Biochemist: The target is a bacterial SRPBCC family protein with this sequence: MYGGEMKTVEVSRVTDIPSEIIWDEMKHFDRVLRWVPGGNESSISVKGKGVGATRDINLITQGYVQHELVAYSDKDLSFSYKLTDGKPVGMQDYIVVAKIIPIDDNNSEIRWSGKVESDKRLNEDDVAKALSVALNNMVTGLIALLKKQEPVFVHQPLEDWQKINN

The starting design is a 76-residue minibinder: SEKDTQKAKQEFKTKFAFINKWVQILNTFYRNLKKAKDEGSEKAIAKAEAKKKRDYKKALATFKKAMKDVAEYFAQ

Backbone model:
């Protein structure tokens, strides 16, 4: 287990979508840009197949990141990936586990959890919150895509840009 | 150093604020489209899509410039 100053975040969303419908979209390592804010203005490239595959993503919001797929199970409806390059929004390192838990034939829980190491100069709760917002928006976008509905993404209350820069 | 730490914290907060503001703008476009779809009018949907097309390009360009300016400011 990676030790030290890792913070854990978890997103859980109960939805009225059968688990197999969610998995058929979520299981594809190359489809993440379909669910994230700004995905249409971002780019992705995947090398390899299955565990050990990498994806290079240029997110319009957070810049360049590279992930490696480190676990995958159709049986468990789950996969896990880790950050292998890039430093998005003060995140030095992270590992994410994405899982679907069937509730009944028509209802599922989507659970995305992460452990994040922050840049040592930053408040680790703030960085963990940034990851939590990102994971929430991935789940929100995934659900909206599958329901053919417009998403309502999570955002923090804003401070005035000028106040932050002054 | 303490100065480097303060600069890193300022950069993080500034970047996060711009990202959240851009997401807020996206939500406005999505909310307007949903409202048009709920009204069920093809005309209302087309109008919402046309407005999105006109306004989105400018909002995106503004966001890209802000993020570039932040990166340049904090790289000094």
């Amino acid at each position: 287990m990676y030790g030290g100053e890792m913070k854990t975040v978890e997103v859980s969303r109960v939805t009225d979508i059968p688990s197999e419908i969610i998995w058929d979209e979520m299981k594809h390592f190359d489809r993440v840009l379909r669910w994230v804010p700004g995905g249409n203005e971002s780019s992705i490239s995947v090398k390899g197949k299955g565990v050990g595959a990498t994806r290079d993503i240029n997110l319009i919001t957070q810049g360049y990141v590279q992930h490696e797929l480190v676990a995958y199970s159709d049986k468990d409806l789950s996969f896990s990936y880790k950050l292998t390059d890039g430093k998005p929004v003060g995140m030095q390192d992270y590992i994410v586990v994405a899982k679907i838990i069937p509730i009944d034939d028509n209802n599922s829980e989507i659970r995305w959890s992460g452990k994040v190491e922050s840049d040592k100069r930053l408040n680790e709760d703030d960085v963990a919150k940034a990851l939590s917002v990102a994971l929430n928006n991935m789940v929100t976008g995934l659900i909206a895509l599958l329901k053919k509905q417009e998403p309502v993404f999570v955002h923090q209350p804003l401070e005035d840009w000028q106040k932050i820069n002054n | 150093s303490e100065k480097d730490t303060q600069k890193a914290k300022q950069e993080f907060k500034t970047k996060f604020a711009f990202i959240n503001k851009w997401v807020q703008i996206l939500n406005t476009f999505y909310r307007n489209l949903k409202k048009a779809k709920d009204e069920g009018s093809e005309k209302a949907i087309a109008k919402a899509e046309a407005k999105k097309k006109r306004d989105y390009k400018k909002a995106l360009a503004t966001f890209k410039k802000a993020m570039k300016d932040v990166a340049e400011y904090f790289a000094q």

Where does it sit?

Structural biologist: Mostly on loops. Its first helix runs from target R121 and L122 to the target stretch from E150 to Q156, while its second helix meets target E41 and I60. All structures and effects here are computational predictions, with no confirmation by experiment.

Biochemist: Taking that design as the baseline, is the binder mutation K13I neutral for binding?

Structural biologist: Yes, it is predicted to be neutral. Binder K13 only grazes target I164, whereas isoleucine rests against I164 and N165. The added contact brings no clear benefit, so lysine stays.

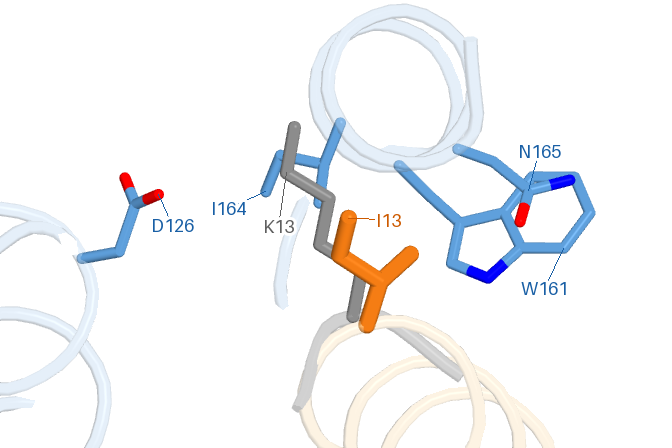
K13I near target I164 and N165, with the old side chain gray, the new one orange and target residues blue. Throughout, dashed lines are the polar contacts of just the one model drawn; a bond that most other predictions lack is treated as absent in the text.

Biochemist: Does I19L reduce binding?

Structural biologist: No, predicted binding holds. Both side chains lie against target T61, which suggests that either hydrophobic shape fits. New contacts appear elsewhere, including a hydrogen bond from binder Y73 to target R121, but the baseline stands.

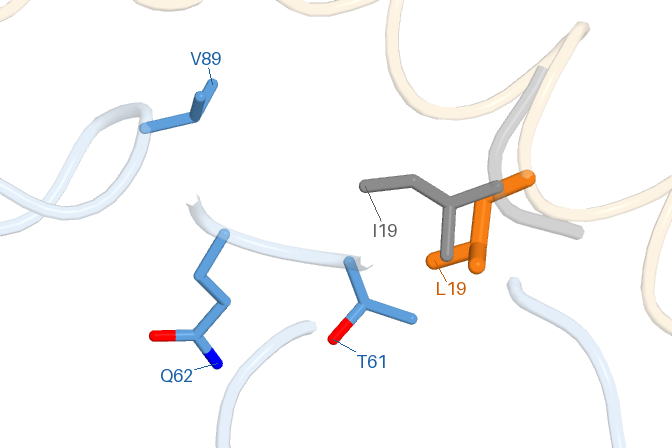
I19L beside target T61, Q62 and V89.

Biochemist: Is binding lost with N27F?

Structural biologist: Yes, predicted binding declines steeply. Binder N27 sits against target V152 and F153 and hydrogen-bonds to the F153 backbone. Phenylalanine is bulkier and cannot make that bond, which may be why the mutant has no reliable placement on the target.

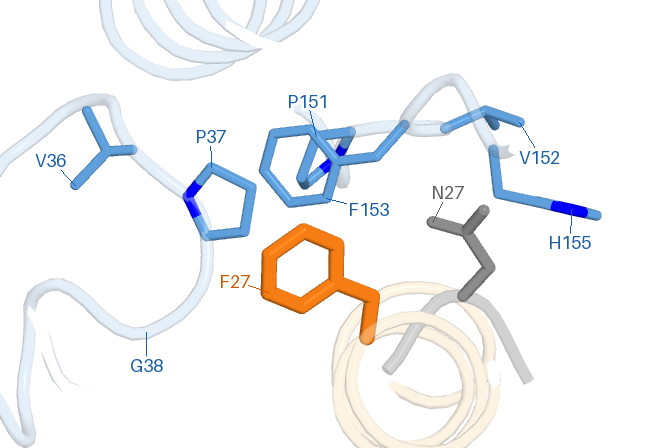
N27F overlaid on the baseline pose, near target V152 and F153.

Biochemist: Would binding suffer with N27R?

Structural biologist: Yes, it is expected to suffer badly. Arginine still bonds to the backbone of target F153, but leans on H155 instead of V152 and F153. Binder Y30 also loses target F153, and binder I19 loses target T61. The hydrogen bond alone seems insufficient, so asparagine's compact fit probably matters too.

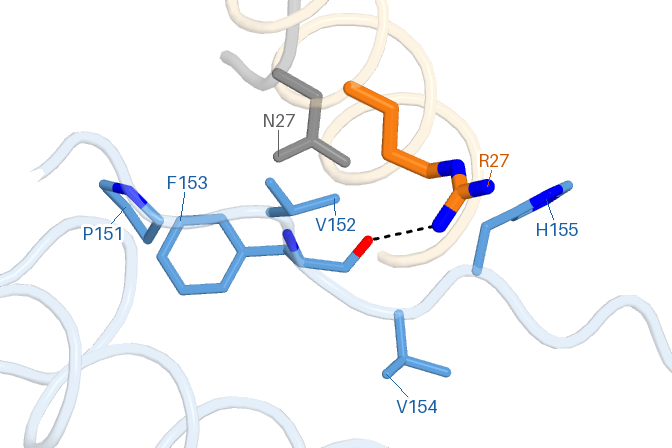
N27R beside target V152, F153 and H155.

Biochemist: Does V23A give better affinity than the baseline?

Structural biologist: No, much poorer predicted affinity. Binder V23, one helical turn from N27, presses against target F153. Alanine probably leaves that hydrophobic contact underfilled, although the mutant's pose is too uncertain to show it.

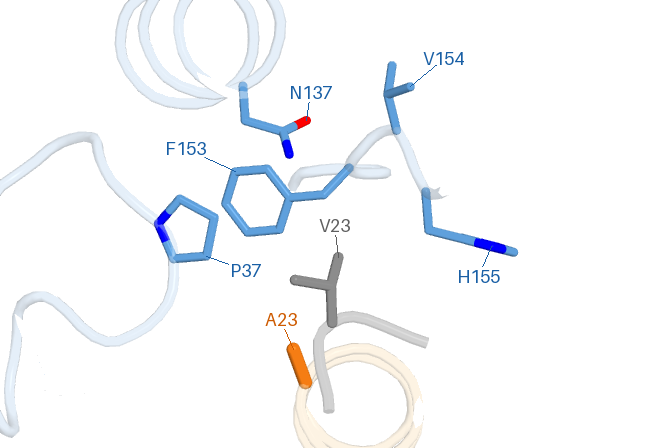
V23A overlaid on the baseline pose, near target P37 and F153.

Biochemist: Is F18M/N27W/Y56F a neutral change?

Structural biologist: No, it is predicted to be highly detrimental, with no dependable pose. Binder F18 has no steady contact to lose, but the other mutations remove the groups that hydrogen-bond to target F153 and E41. Losing N27 is a plausible cause, given the single mutants, though the effects aren't separated here.

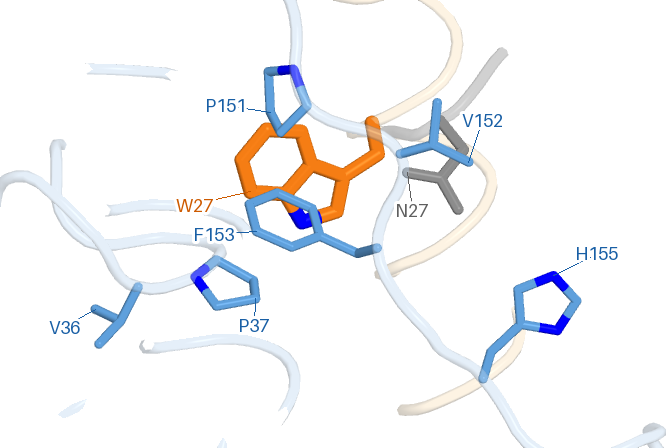
N27W overlaid on the baseline pose, near target V152 and F153.

Biochemist: Does V23W reduce binding?

Structural biologist: Yes, it sharply reduces computed binding, and the binder's placement becomes uncertain. Where valine fits against target F153, the large indole may simply lack room. In this setting, neither shrinking nor greatly enlarging the side chain is tolerated.

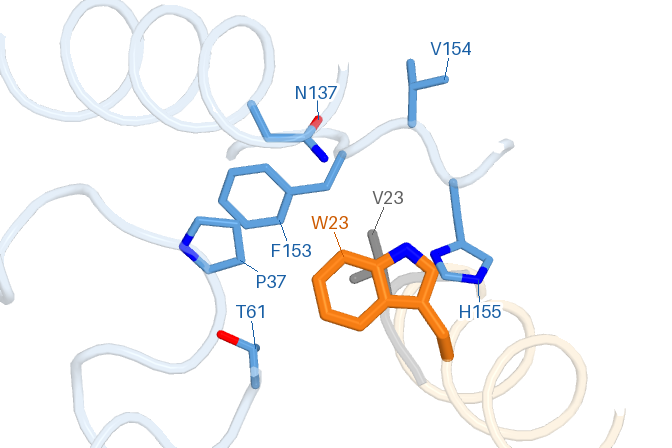
V23W among target P37, F153 and H155.

Biochemist: Is binding lost with K13Q?

Structural biologist: No, it is preserved in the prediction. Glutamine gives up lysine's faint touch on target I164, and binder F16 loses target Q156. With charged, hydrophobic and neutral polar residues faring alike, position 13 appears to contribute little. The starting design remains the baseline.

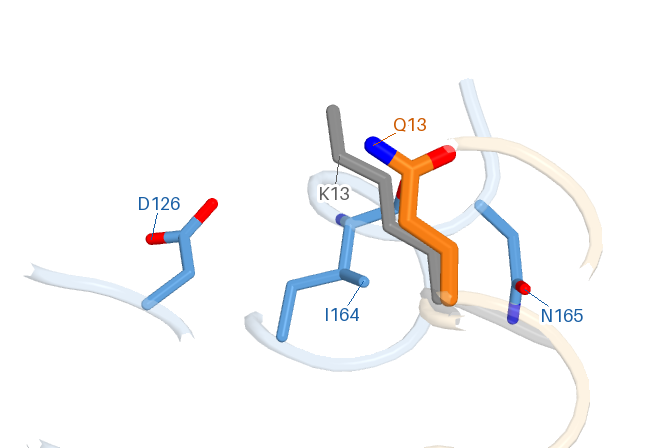
K13Q near target D126, I164 and N165.

Biochemist: Would binding suffer with F18W/L26F/N27F?

Structural biologist: Yes, modelled binding suffers greatly, and no trustworthy pose emerges. Binder L26 normally rests on target P37, close to where binder N27 holds target F153. N27F is already very damaging alone, so this says little about the other two mutations.

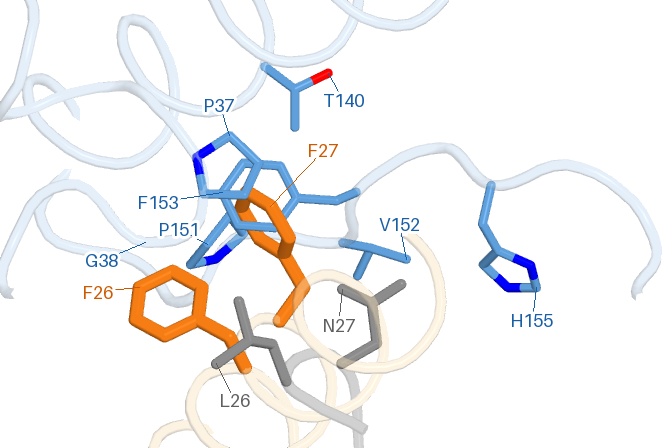
L26F and N27F overlaid on the baseline pose, near target P37 and F153.

Biochemist: Does A8D/F18V/W22Q improve on the baseline's affinity?

Structural biologist: No, predicted affinity is far poorer. Binder A8 lies against target R121, while binder W22 brushes target G38, E41, I60 and T61. Aspartate could in principle pair with arginine, but it also favors helices less than alanine does. Without a reliable pose, the cause remains open.

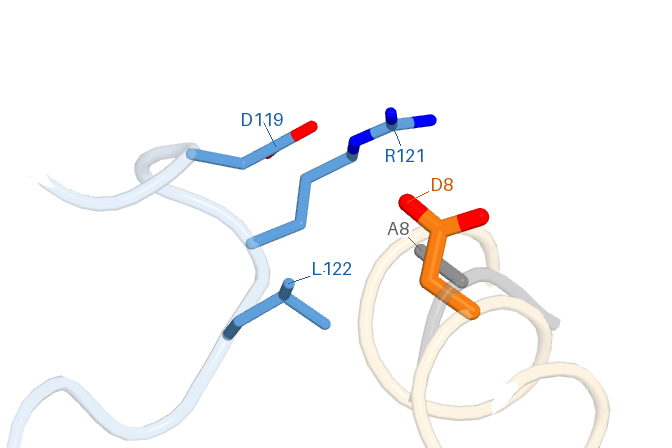
A8D overlaid on the baseline pose, near target D119, R121 and L122.

Biochemist: Is F18Y neutral as far as binding goes?

Structural biologist: No, it is predicted to be beneficial, and this mutant becomes the baseline. Neither ring contacts the target steadily, so the effect may be indirect. Binder K15 and F16 gain target V89, and binder L26 gains target F153. Meanwhile, binder F16 loses target Q156, and binder L60 and K64 lose target I60.

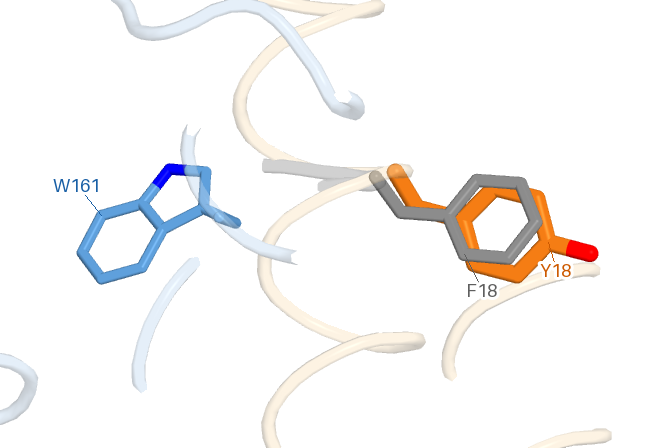
F18Y shown with target W161.

Biochemist: Does A8S/K34I/F63I reduce binding?

Structural biologist: Yes, predicted binding drops a long way, leaving no well-defined pose. In the baseline, binder A8 meets target R121, binder K34 skims target E150, and binder F63, on the second helix, covers target I60 and T61. Removing that ring could loosen the packing, but no mutation is isolated.

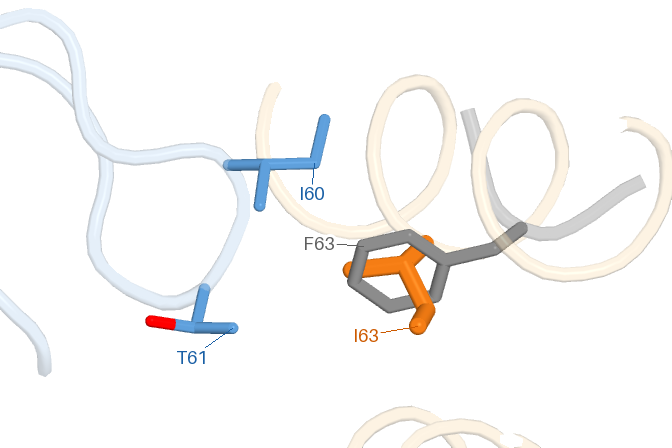
F63I beside target I60 and T61.

Biochemist: Is binding lost with V23H?

Structural biologist: Yes, computed binding declines severely. In this baseline, valine nestles against target F153 and H155. Histidine is larger and more polar, and may not fit among the present neighbors, though the mutant cannot be placed well enough to tell.

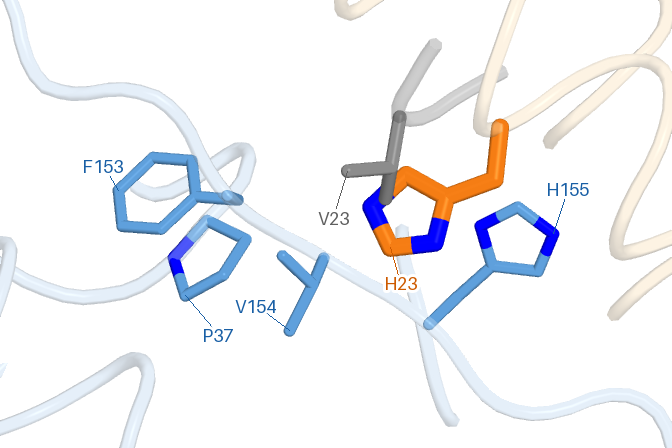
V23H near target P37, F153, V154 and H155.

Biochemist: Would binding suffer with D4Y?

Structural biologist: No, it is expected to improve, and D4Y joins F18Y in the baseline. Both aspartate and tyrosine only graze target R121, so the local contact doesn't explain the gain. Farther along, binder Y18 now hydrogen-bonds to the backbone of target I60 and rests on T61, and binder I19 reaches target Q62. Some contacts go, including binder T5 with target R121.

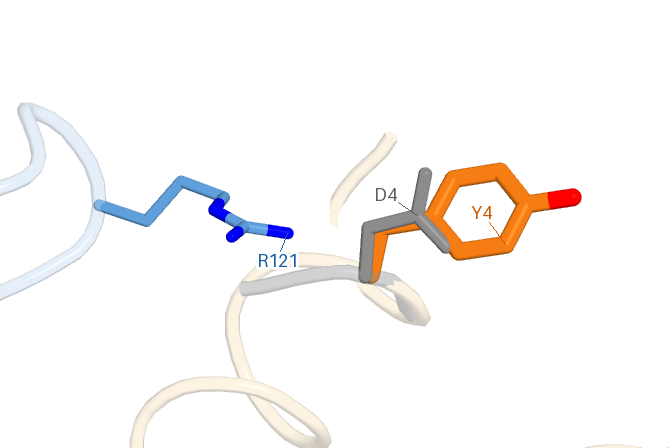
D4Y beside target R121.

Biochemist: Does F16I/W22V/V23H give better affinity than that baseline?

Structural biologist: Yes, better predicted affinity, and all three are carried forward. Binder I16 keeps target Q156 and L158 while exchanging A130 for V89. Binder V22 retains target T61 but gives up tryptophan's contacts with E41 and I60. Binder H23 lies against target P37 and F153 and hydrogen-bonds to the V154 backbone, which valine's side chain cannot do.

Since V23H alone is so damaging in the earlier baseline, context evidently matters. Shrinking the adjacent tryptophan may let histidine settle in, but F16I and D4Y are also present, so that is only an inference.

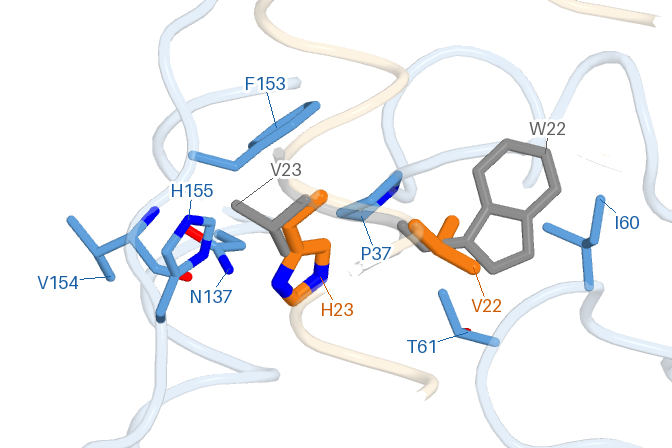
W22V and V23H among target P37, T61, F153 and V154.

Biochemist: Is Q10F a neutral change?

Structural biologist: Yes, neutral in the prediction. Binder Q10 hydrogen-bonds to target W161 and touches I164, while phenylalanine lies against both. Hydrophobic contact may offset the lost bond, and glutamine stays.

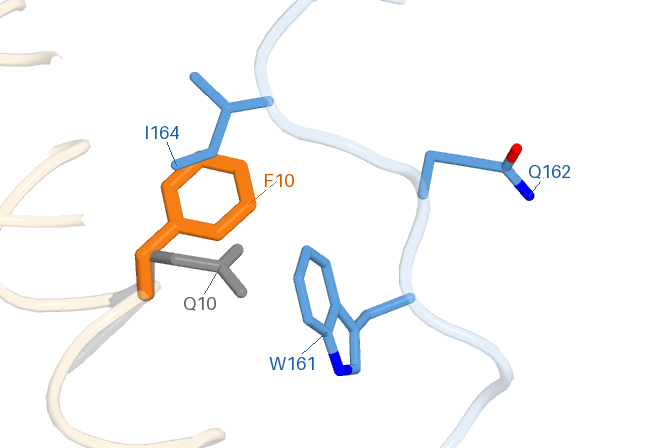
Q10F beside target W161 and I164.

Biochemist: Does Y18K reduce binding?

Structural biologist: No, modelled binding holds. Tyrosine bonds to the backbone of target I60 and leans on T61, whereas lysine bonds to the backbone of both. A long hydrogen-bond donor seems sufficient in this setting. The baseline keeps tyrosine.

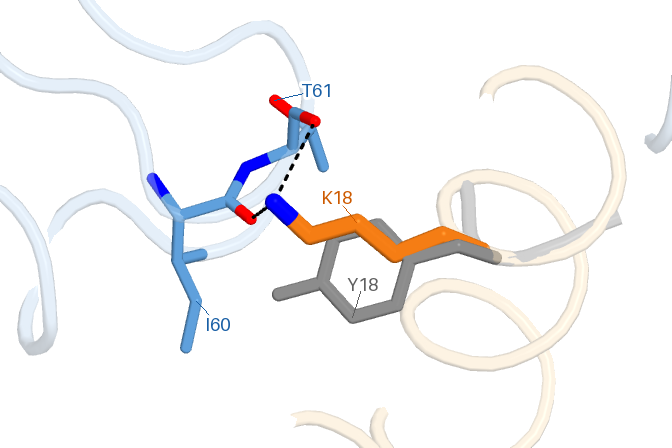
Y18K beside target I60 and T61.

Biochemist: Is binding lost with F12R/K34M/D69S?

Structural biologist: Yes, predicted binding falls heavily, and the binder adopts a different pose. Binder F12 normally sits among target V89, L122, D126 and V127, but arginine instead forms a salt bridge with target E150. Binder position 34 moves the opposite way, from target E150 to the area around R121 and L122, and position 69 has no steady contact in either pose. A charge probably suits the largely hydrophobic F12 site poorly, though that mutation isn't isolated.

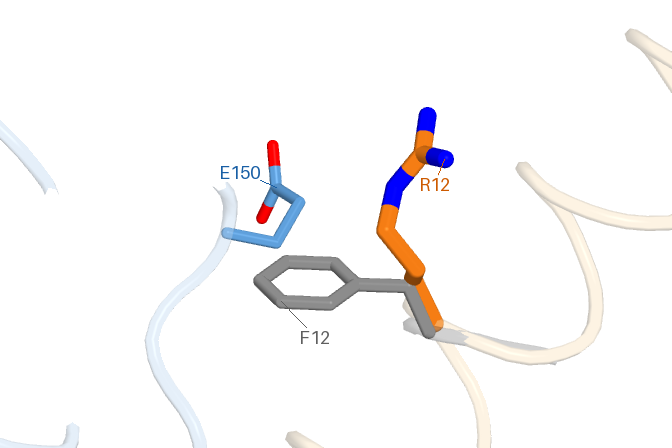
F12R near target E150, with the baseline binder laid onto the mutant's pose.

Biochemist: Which design comes out best overall?

Structural biologist: The one carrying D4Y/F16I/F18Y/W22V/V23H, which has a confidently modelled interface and is predicted to bind far better than the start: SEKYTQKAKQEFKTKIAYINKVHQILNTFYRNLKKAKDEGSEKAIAKAEAKKKRDYKKALATFKKAMKDVAEYFAQ

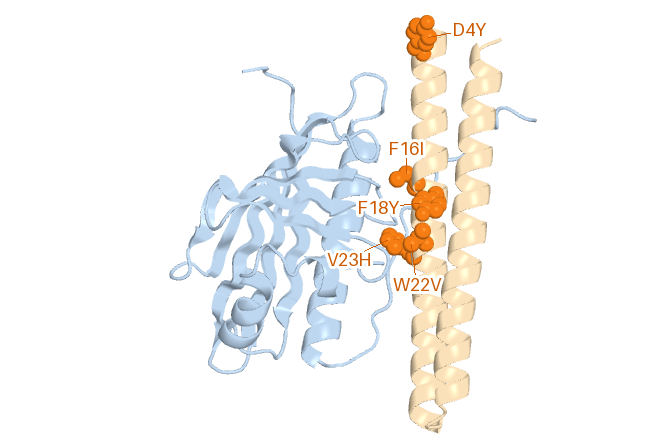
The whole final complex, with the target pale blue, the binder pale orange and side chains that differ from the start as orange spheres.

Biochemist: So what does this target want from a binder?

Structural biologist: The predictions favor a helix that combines close packing with hydrogen bonds to the backbone of the target's loops. Binder N20, H23 and N27 line up on successive turns and bond to target Q156, V154 and F153, respectively. Position 27 has the clearest preference, for asparagine over aromatics or arginine. Position 23 takes valine over alanine or tryptophan, and histidine is favored only in the design that also has I16 and V22.

Around that core, the favored design keeps hydrophobic F12 and I16 by target V89, L26 on target P37, and Y30 on target P151. It places a donor, tyrosine or lysine, at position 18 for the backbone of target I60, while binder K52 and Y56 engage target E41. Tyrosine is also preferred to aspartate at position 4, for unclear reasons, and positions 10, 13 and 19 tolerate the substitutions tried.

The predictions argue against replacing N27, changing position 23 without regard to its neighbors and, more tentatively, putting a charge at position 12.